Student: The target is a VOC domain-containing protein from Chloroflexota, possibly just one domain of it, and the binder is an antibody Fv, numbered sequentially along each chain.

Target: MQLKATHHVALRTPNFAAMEQFYTQTLGLPVTRRWDDVQIVFIDVGSTTIELIGRDDATAETKPTGGWDHIAFHVEDVDAAFQELVEKGVRIRSEPRNFKEVRIAFFYDPDGNVLELVEDPRKDA

Starting design: VH: QVQLQESGPGLVKPSETLSLTCTVSGGFSEDYYWSWIRQPPGKGLEWIGYINLLGSKQYNPSLRSRVTISVDTSKNQFSLKLSSVTAADTAVYYCARLPFYGGGGGDAFDIWGQGTMVTVSS VL: DIQMTQSPSSLSASVGDRVTITCQASQDIGYHLNWYQQKPGKAPKLLIYDAKKLQTGVPSRFSGSGSGTDFTFTISSLQPEDIATYYCQQTLYAPLTFGLGTKVDIK

Structure prediction before any mutation:
């Protein structure tokens, strides 16, 4: 068995309009596919896509002690990107800091999922 | 039970710095934003800003140049400094707790202090 | 900034009446809308979160509805102890913003 690559990551939300606006307008990520009859939109994040799924019966859920922690987006300048998030009023988890070979910052989407910005010189080269 | 209590001077002279402290009984938690909100006499509520225990903070743009919010986890306290005050800063000042979406509830100010009146006057 | 337009600014009603207060956001905030009650000389008290969920200990005569930009707060049968000012508040993006309040009195 050969796993080739990440095909997509799916998020279920009772908050579809606010979540779509956040990823597509606040973060500026492009939509690659949309199925309005089932409230699904696919959002391009570079090496993979986010499948955003609207479900009215989904509520904001407590996160388990284990499981997925966050998704990280590569950016060329974490400090500049973080400042844009602050100016847009995005919920902030932690400010830019150096960690090992990278510079990182953390924030939240409208559902409280943890998101990260990563500046990695090895990927910029 | 978590309880919040504001403390600080009730009278501040114009151009000086307003300084308030909120003491949290029952301990700080990383699951919350710790916030300041004010209400001028007979008027509505204005959010000033918040801080989490990781030190990340946001301020209302209308006050940002004059506001500092800080946290002291060793004393279970967070504080507000508002510089260069005028009569327009006369208000009741509240501290309040705001959960973030890791906790399964909505993000609303669920616990408030009693409020402290601060008057800016000569 | 997300502006919250609350209506009416005040109202008077009789005990037992149905009271309705509206709140409109200047942009889509999903269900990220809260309602608070404030009695004179007291701190605000959370009644409704996530647009329609009752906070623990809040009487069932209070309810909320709506999503997106248009929200409604209802007291199904007004009681004497409900004399207060009511505020809506959006919590999706900073600055966190409140409506100007609705003062509810008894005739």
């Amino acid at each position: 068995m050969q796993l080739k690559a990440t095909h997509h990551v799916a998020l279920r939300t009772p908050n579809f309009a606010a979540m779509e606006q956040f990823y597509t307008q606040t973060l500026g990520l492009p939509v690659t596919r949309r199925w309005d009859d089932v409230q699904i939109v696919f959002i391009d994040v570079g090496s993979t896509t986010i499948e955003l799924i609207g479900r009215d019966d989904a509520t904001a859920e407590t996160k388990p002690t284990g499981g997925w922690d966050h998704i990280a987006f590569h950016v060329e300048d974490v400090d500049a990107a973080f400042q844009e998030l602050v100016e847009k009023g995005v919920r902030i988890r932690s400010e830019p800091r150096n960690f090992k070979e990278v510079r990182i910052a953390f924030f939240y989407d409208p559902d409280g999922n943890v998101l990260e910005l990563v500046e990695d010189p090895r990927k910029d080269a | 039970q978590v309880q919040l209590q504001e403390s600080g001077p009730g009278l501040v002279k114009p151009s000086e710095t307003l300084s308030l402290t909120c003491t949290v009984s029952g301990g700080f938690s990383e699951d919350y934003y710790w916030s300041w909100i004010r209400q001028p006499p007979g008027k509505g509520l204005e959010w000033i800003g918040y801080i989490n225990l990781l030190g990340s903070k946001q301020y209302n743009p209308s006050l940002r140049s004059r506001v500092t919010i800080s946290v002291d986890t060793s004393k279970n306290q967070f504080s507000l400094k508002l510089s260069s005050v005028t009569a327009a800063d006369t208000a009741v000042y509240y501290c309040a707790r705001l959960p973030f979406y890791g906790g399964g509830g909505g993000d609303a100010f669920d616990i408030w202090g009693q409020g402290t009146m601060v008057t800016v006057s000569s | 900034d997300i502006q919250m337009t609350q209506s009416p600014s005040s109202l008077s009603a009789s005990v037992g009446d149905r009271v309705t207060i509206t709140c409109q956001a200047s942009q889509d905030i999903g269900y990220h809308l809260n309602w608070y009650q404030q009695k004179p000389g007291k701190a605000p008290k959370l009644l409704i979160y996530d647009a329609k969920k009752l906070q623990t200990g809040v009487p069932s005569r209070f309810s909320g509805s709506g999503s997106g930009t248009d929200f409604t707060f209802t007291i199904s049968s007004l009681q004497p102890e409900d004399i207060a000012t009511y505020y809506c508040q959006q919590t999706l993006y900073a600055p966190l913003t409140f409506g100007l309040g609705t003062k509810v009195d008894i005739k």

How does this design sit on the target?

Tutor: It has no reliably predicted placement. All structures here are computed, and every effect on binding is a judgment from a model's assessment of the interface, not a measurement. Each trial is compared with the reference, the best design up to that point.

Student: The first trial is heavy-chain L54K+Y101F, in CDR-H2 and CDR-H3, with no dependable earlier contacts to go on. What happens?

Tutor: The modelled interface improves, and this becomes the reference. F101 lies against the target's R91, Y108, P110 and G112, while K54 makes no consistent contact. That patch may suit a nonpolar ring, though the pairing prevents crediting either mutation.

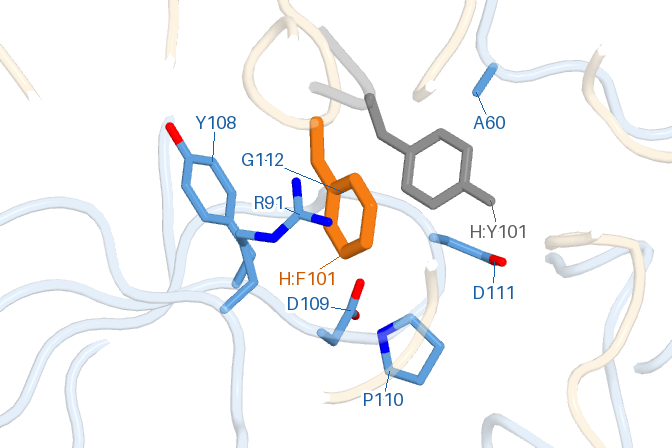
Heavy-chain Y101F near target R91 and Y108 to G112, with the old side chain gray, the new one orange and target residues blue. Throughout, dashed lines are the polar contacts of just the one model drawn; a bond that most other predictions lack is treated as absent in the text.

Student: Heavy-chain L98, in CDR-H3, only grazes target R91. What about L98V?

Tutor: It is a poorer predicted binder, with no settled placement. So faint a contact hardly explains that; perhaps valine's branching near the backbone disturbs the loop.

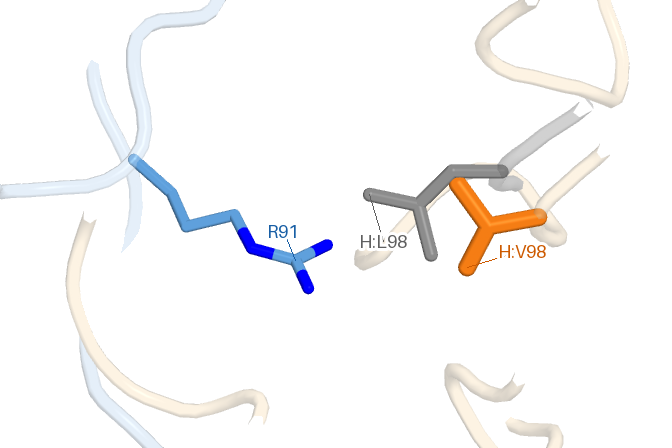
Heavy-chain L98V beside target R91.

Student: And heavy-chain F101W, enlarging the ring that rests on target R91, Y108, P110 and G112?

Tutor: It is predicted to be harmless, but no advance, so F101 stays. Tryptophan touches the same residues, while heavy-chain F100 loses target Y108. The extra bulk seems to fit without adding anything.

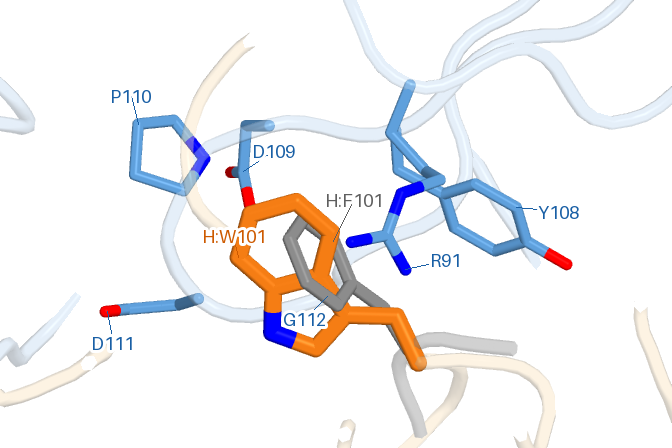
Heavy-chain F101W with target R91 and Y108 to G112.

Student: Next is heavy-chain L98E + light-chain Y31S. L98 skims target R91, and Y31, in CDR-L1, packs against target P14 and hydrogen-bonds to N15 through its own backbone.

Tutor: The modelled interaction gets stronger, and both mutations carry forward. E98 forms a salt bridge with R91, and S31 keeps the backbone bond. Heavy-chain Y33 and F100 lose packing, and heavy-chain D107 loses its own bridge to R91. Placing an acid beside that arginine plausibly helps, but the serine could contribute too.

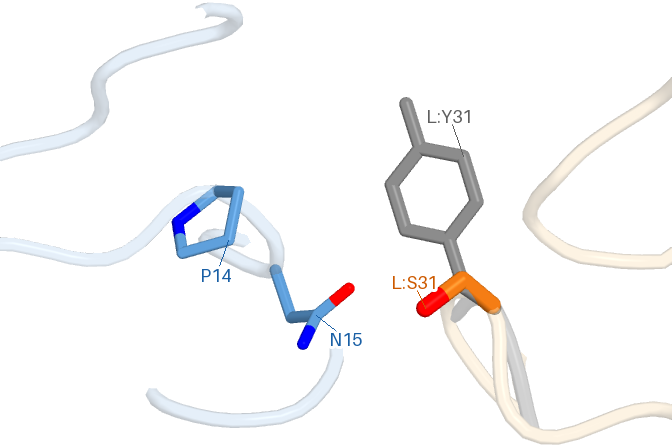
Light-chain Y31S beside target P14 and N15.

Student: What about heavy-chain Y33E+S56A? Y33, in CDR-H1, hydrogen-bonds to the backbone of target I92. S56, in CDR-H2, touches target E95 and bonds to its backbone.

Tutor: The modelled interface is about as good as before, so the reference stands. E33 makes a salt bridge to R91, heavy-chain Y50 loses its bond there, and A56 brushes I92 through E95. The new bridge may merely replace what is lost, or the mutations may offset each other.

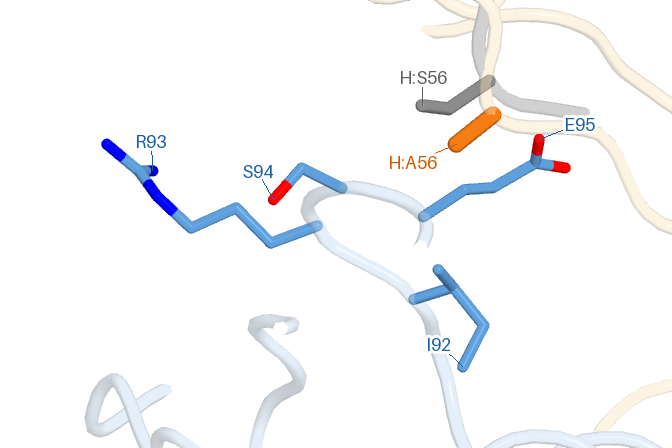
Heavy-chain S56A alongside target I92 to E95.

Student: Then comes heavy-chain Q58K + light-chain L96F. Q58, in CDR-H2, bonds to the backbone of target V90, and L96, in CDR-L3, rests against R91.

Tutor: This is a far poorer predicted binder, and no convincing pose emerges. Lysine might spoil the backbone bond and bring positive charge near R91, or phenylalanine might crowd that arginine.

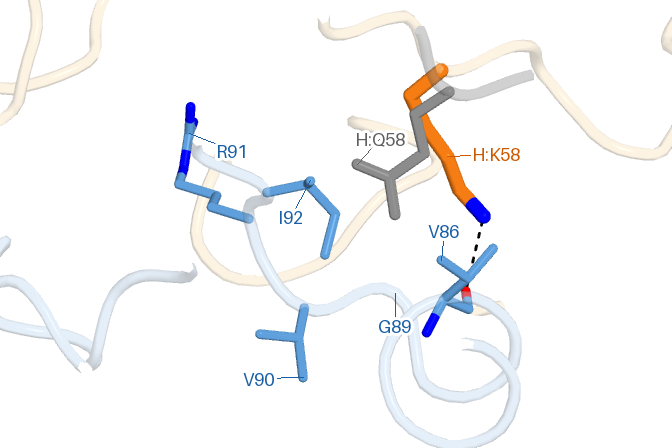
Heavy-chain Q58K near target V86 and G89 to I92.

Student: How does light-chain T91K+L96M fare? T91, in CDR-L3, bonds to target R91 through both backbone and side chain, and L96 packs against it.

Tutor: The modelled interface deteriorates sharply, leaving the placement uncertain. Repulsion between lysine and arginine is a reasonable suspect, although methionine's share is unknown.

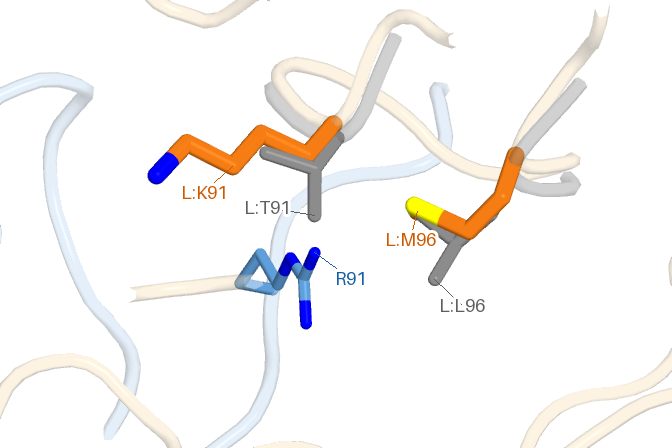
Light-chain T91K+L96M around target R91.

Student: Now heavy-chain K57T + light-chain L92A. K57, in CDR-H2, lightly touches target I92 and E95, while L92, in CDR-L3, sits against P110.

Tutor: The modelled interaction gets weaker. T57's backbone bonds to E95, and other hydrogen bonds appear, but A92 only grazes R91. Heavy-chain F101 also loses P110, and light-chain Y93 loses V90. The lost nonpolar packing may outweigh the added bonds.

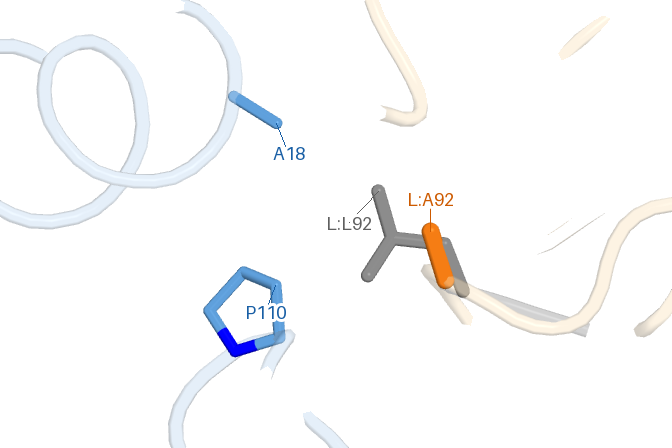
Light-chain L92A with target A18 and P110.

Student: What of heavy-chain Y50T+S56M + light-chain G30R? Y50, in CDR-H2, bonds to target R91, S56 holds E95, and G30, in CDR-L1, just reaches N15 and A18.

Tutor: Together they are predicted to be very harmful, and the Fv has no clear position. Methionine or arginine could be too large for a site that held a small residue, but the cause cannot be singled out.

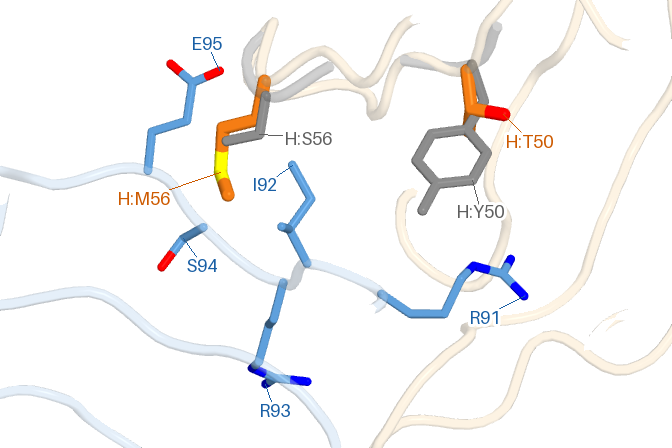
Heavy-chain Y50T+S56M near target R91 to E95, with the variant laid onto the earlier design's pose.

Student: And heavy-chain S56A alone, at the serine that touches target E95 and bonds to its backbone?

Tutor: It is predicted to be helpful and joins the reference. A56 packs against target I92, heavy-chain K54 meets R93 despite their like charges, and heavy-chain F100 regains Y108. A small nonpolar group apparently suits this spot beside isoleucine. That suggests Y33E cancelled the benefit earlier, despite its salt bridge.

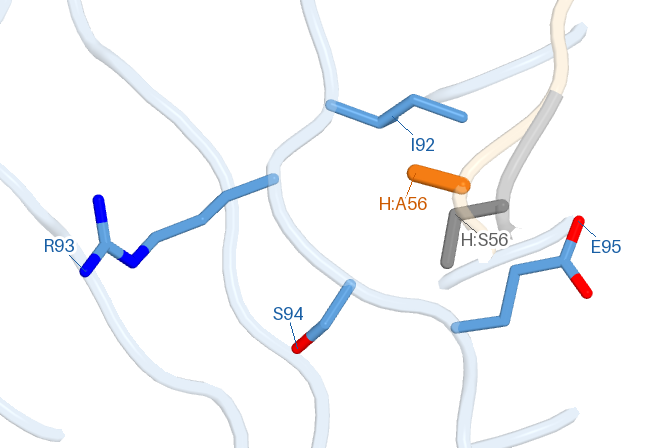
Heavy-chain S56A next to target I92 to E95.

Student: Next is heavy-chain F28L+Y50L + light-chain T91W. F28, in CDR-H1, has no lasting target contact. Y50 bonds to target R91, as does the backbone of T91.

Tutor: This is a better predicted binder and becomes the reference. L28 still makes no regular contact, L50 barely reaches R91, and W91 retains the backbone bond. Heavy-chain K54 gains packing on S94 and a backbone-to-backbone bond with E95, while heavy-chain Q58 bonds to V86's backbone. CDR-H2 may be seating better, though which mutation causes that is unclear.

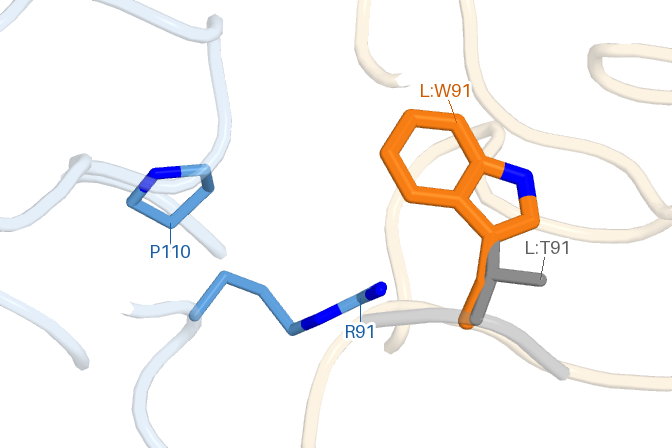
Light-chain T91W with target R91 and P110.

Student: What about heavy-chain N52W + light-chain D28R+A94S? N52, in CDR-H2, bonds to the backbone of target R93. D28, in CDR-L1, touches A17. A94, in CDR-L3, lies against G89, bonded backbone to backbone.

Tutor: The modelled interaction gets much weaker, with no trustworthy pose. Tryptophan cannot reproduce asparagine's bonding geometry, and the close approach to G89 may favor alanine, but the charge reversal could matter too.

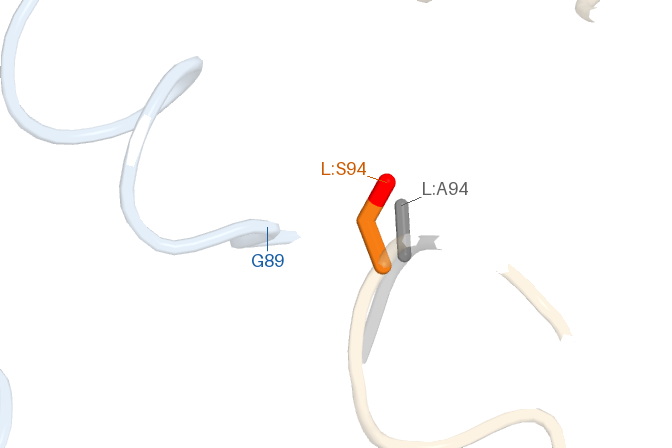
Light-chain A94S beside target G89, with the variant laid onto the earlier design's pose.

Student: Then heavy-chain K54N + light-chain A94N. K54 packs against target R93 and S94 and pairs backbones with E95, while A94 sits on G89.

Tutor: The modelled interface deteriorates greatly. N54 keeps only S94, and heavy-chain Q58's bond moves from V86 to I92. N94 preserves the G89 contacts and adds a bond to R91. Lysine's packing may be worth its like-charge cost, though position 94 has also turned polar again.

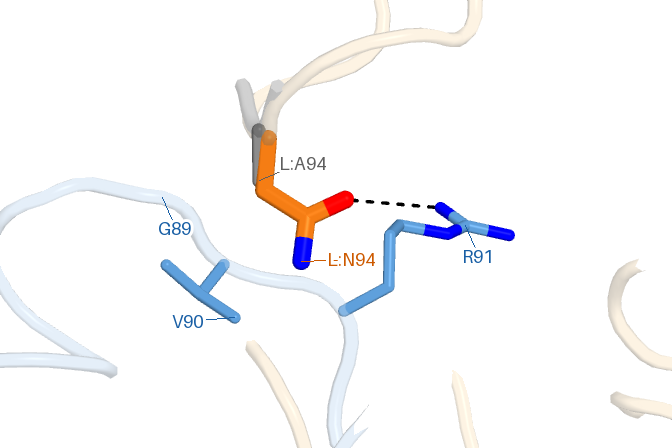
Light-chain A94N near target G89, V90 and R91.

Student: How about light-chain Y93L+L96V? Y93, in CDR-L3, bonds to target Q21 and T26 and packs against Q21, F22, G89 and V90. L96 now only brushes R91.

Tutor: That makes a much poorer predicted binder. L93 merely skims K88 to V90, V96 has no stable contact, and light-chain W91 loses its bond to R91. Leucine probably cannot fill the tyrosine's niche, although valine may add to the damage.

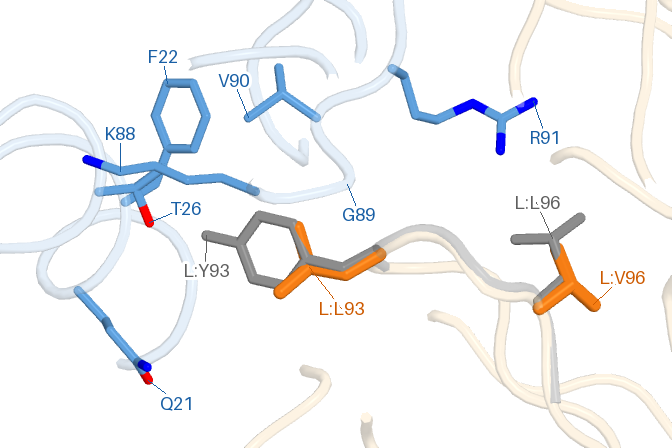
Light-chain Y93L+L96V with target Q21, F22, T26 and K88 to R91.

Student: And heavy-chain Y33H + light-chain Y93F? Y33 now packs against target R91 as well as bonding to I92's backbone, and Y93 occupies that same niche.

Tutor: The pair is predicted to be harmful. F93 keeps the packing on F22, G89 and V90 but lacks the hydroxyl to bond with Q21 and T26. H33 hardly reaches R91 and I92, and heavy-chain K54 and Q58 lose bonds to E95 and V86. Either tyrosine, or both, may account for the decline.

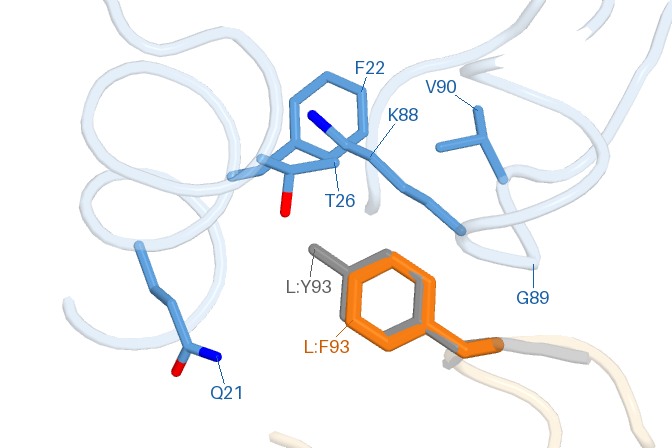
Light-chain Y93F with target Q21, F22, T26 and K88 to V90.

Student: What happens with heavy-chain N52W+K57V+F100D? N52 bonds to the backbone of target R93, K57 grazes I92, and F100, in CDR-H3, packs against R91 and Y108.

Tutor: The modelled interaction becomes far weaker. W52 lies on R93 and S94, which heavy-chain K54 no longer packs against. V57 brushes V86, and D100 trades the ring's packing for a bond to Y108. Tryptophan may displace the lysine, and both trials containing it fare badly, but neither isolates it.

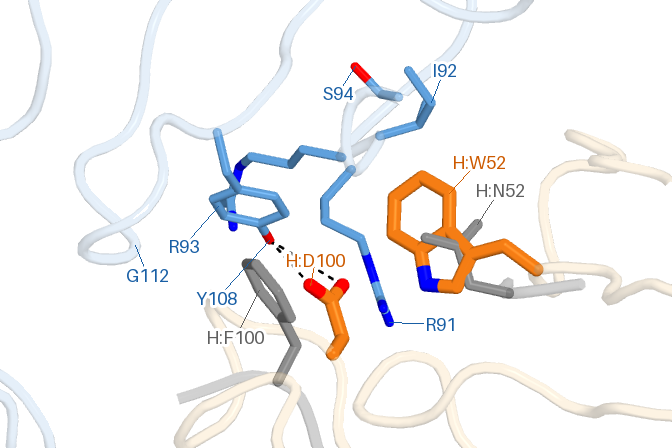
Heavy-chain N52W+F100D near target R91 to S94, Y108 and G112.

Student: Which design comes out best overall?

Tutor: The one carrying heavy-chain F28L+Y50L+L54K+S56A+L98E+Y101F and light-chain Y31S+T91W. It is a far better predicted binder than the start, though confidence in its interface is only moderate.

Final design: VH: QVQLQESGPGLVKPSETLSLTCTVSGGLSEDYYWSWIRQPPGKGLEWIGLINLKGAKQYNPSLRSRVTISVDTSKNQFSLKLSSVTAADTAVYYCAREPFFGGGGGDAFDIWGQGTMVTVSS VL: DIQMTQSPSSLSASVGDRVTITCQASQDIGSHLNWYQQKPGKAPKLLIYDAKKLQTGVPSRFSGSGSGTDFTFTISSLQPEDIATYYCQQWLYAPLTFGLGTKVDIK

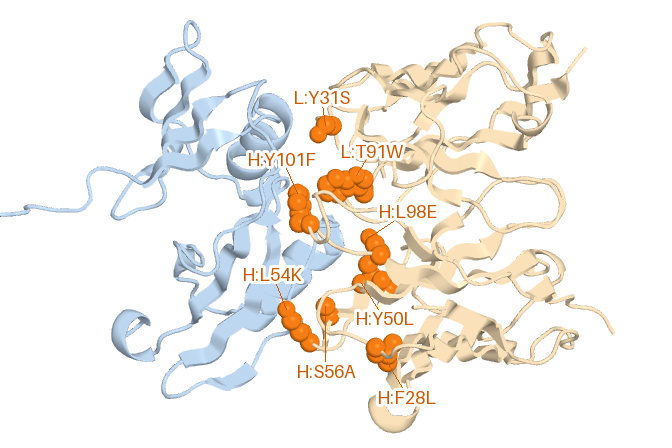
The whole final complex, with the target pale blue, the binder pale orange and side chains that differ from the start as orange spheres.

Student: So what does this target want from a binder?

Tutor: The predictions favor surrounding target R91 with acids and aromatic rings: heavy-chain E98 and D107 form salt bridges, while heavy-chain Y33 and F100 pack against it. Light-chain W91 reaches it through the backbone.

Along the target's V86 to E95 stretch, they favor backbone hydrogen bonds, made by the side chains of heavy-chain Y33, N52 and Q58 and the backbones of heavy-chain K54 and light-chain A94. Heavy-chain position 56 suits a small nonpolar residue against I92.

Around those, light-chain Y93 offers both a ring and a hydroxyl near target Q21, F22 and T26. Light-chain L92 covers A18 and P110, light-chain S31 bonds to N15, and heavy-chain F101 lies on D111 and G112.

The predictions discourage lysine at light-chain 91 or heavy-chain 58, bulk at heavy-chain 52, polar replacements for light-chain A94, and giving up nonpolar packing for extra hydrogen bonds. Those warnings come from combined mutations, so each remains tentative.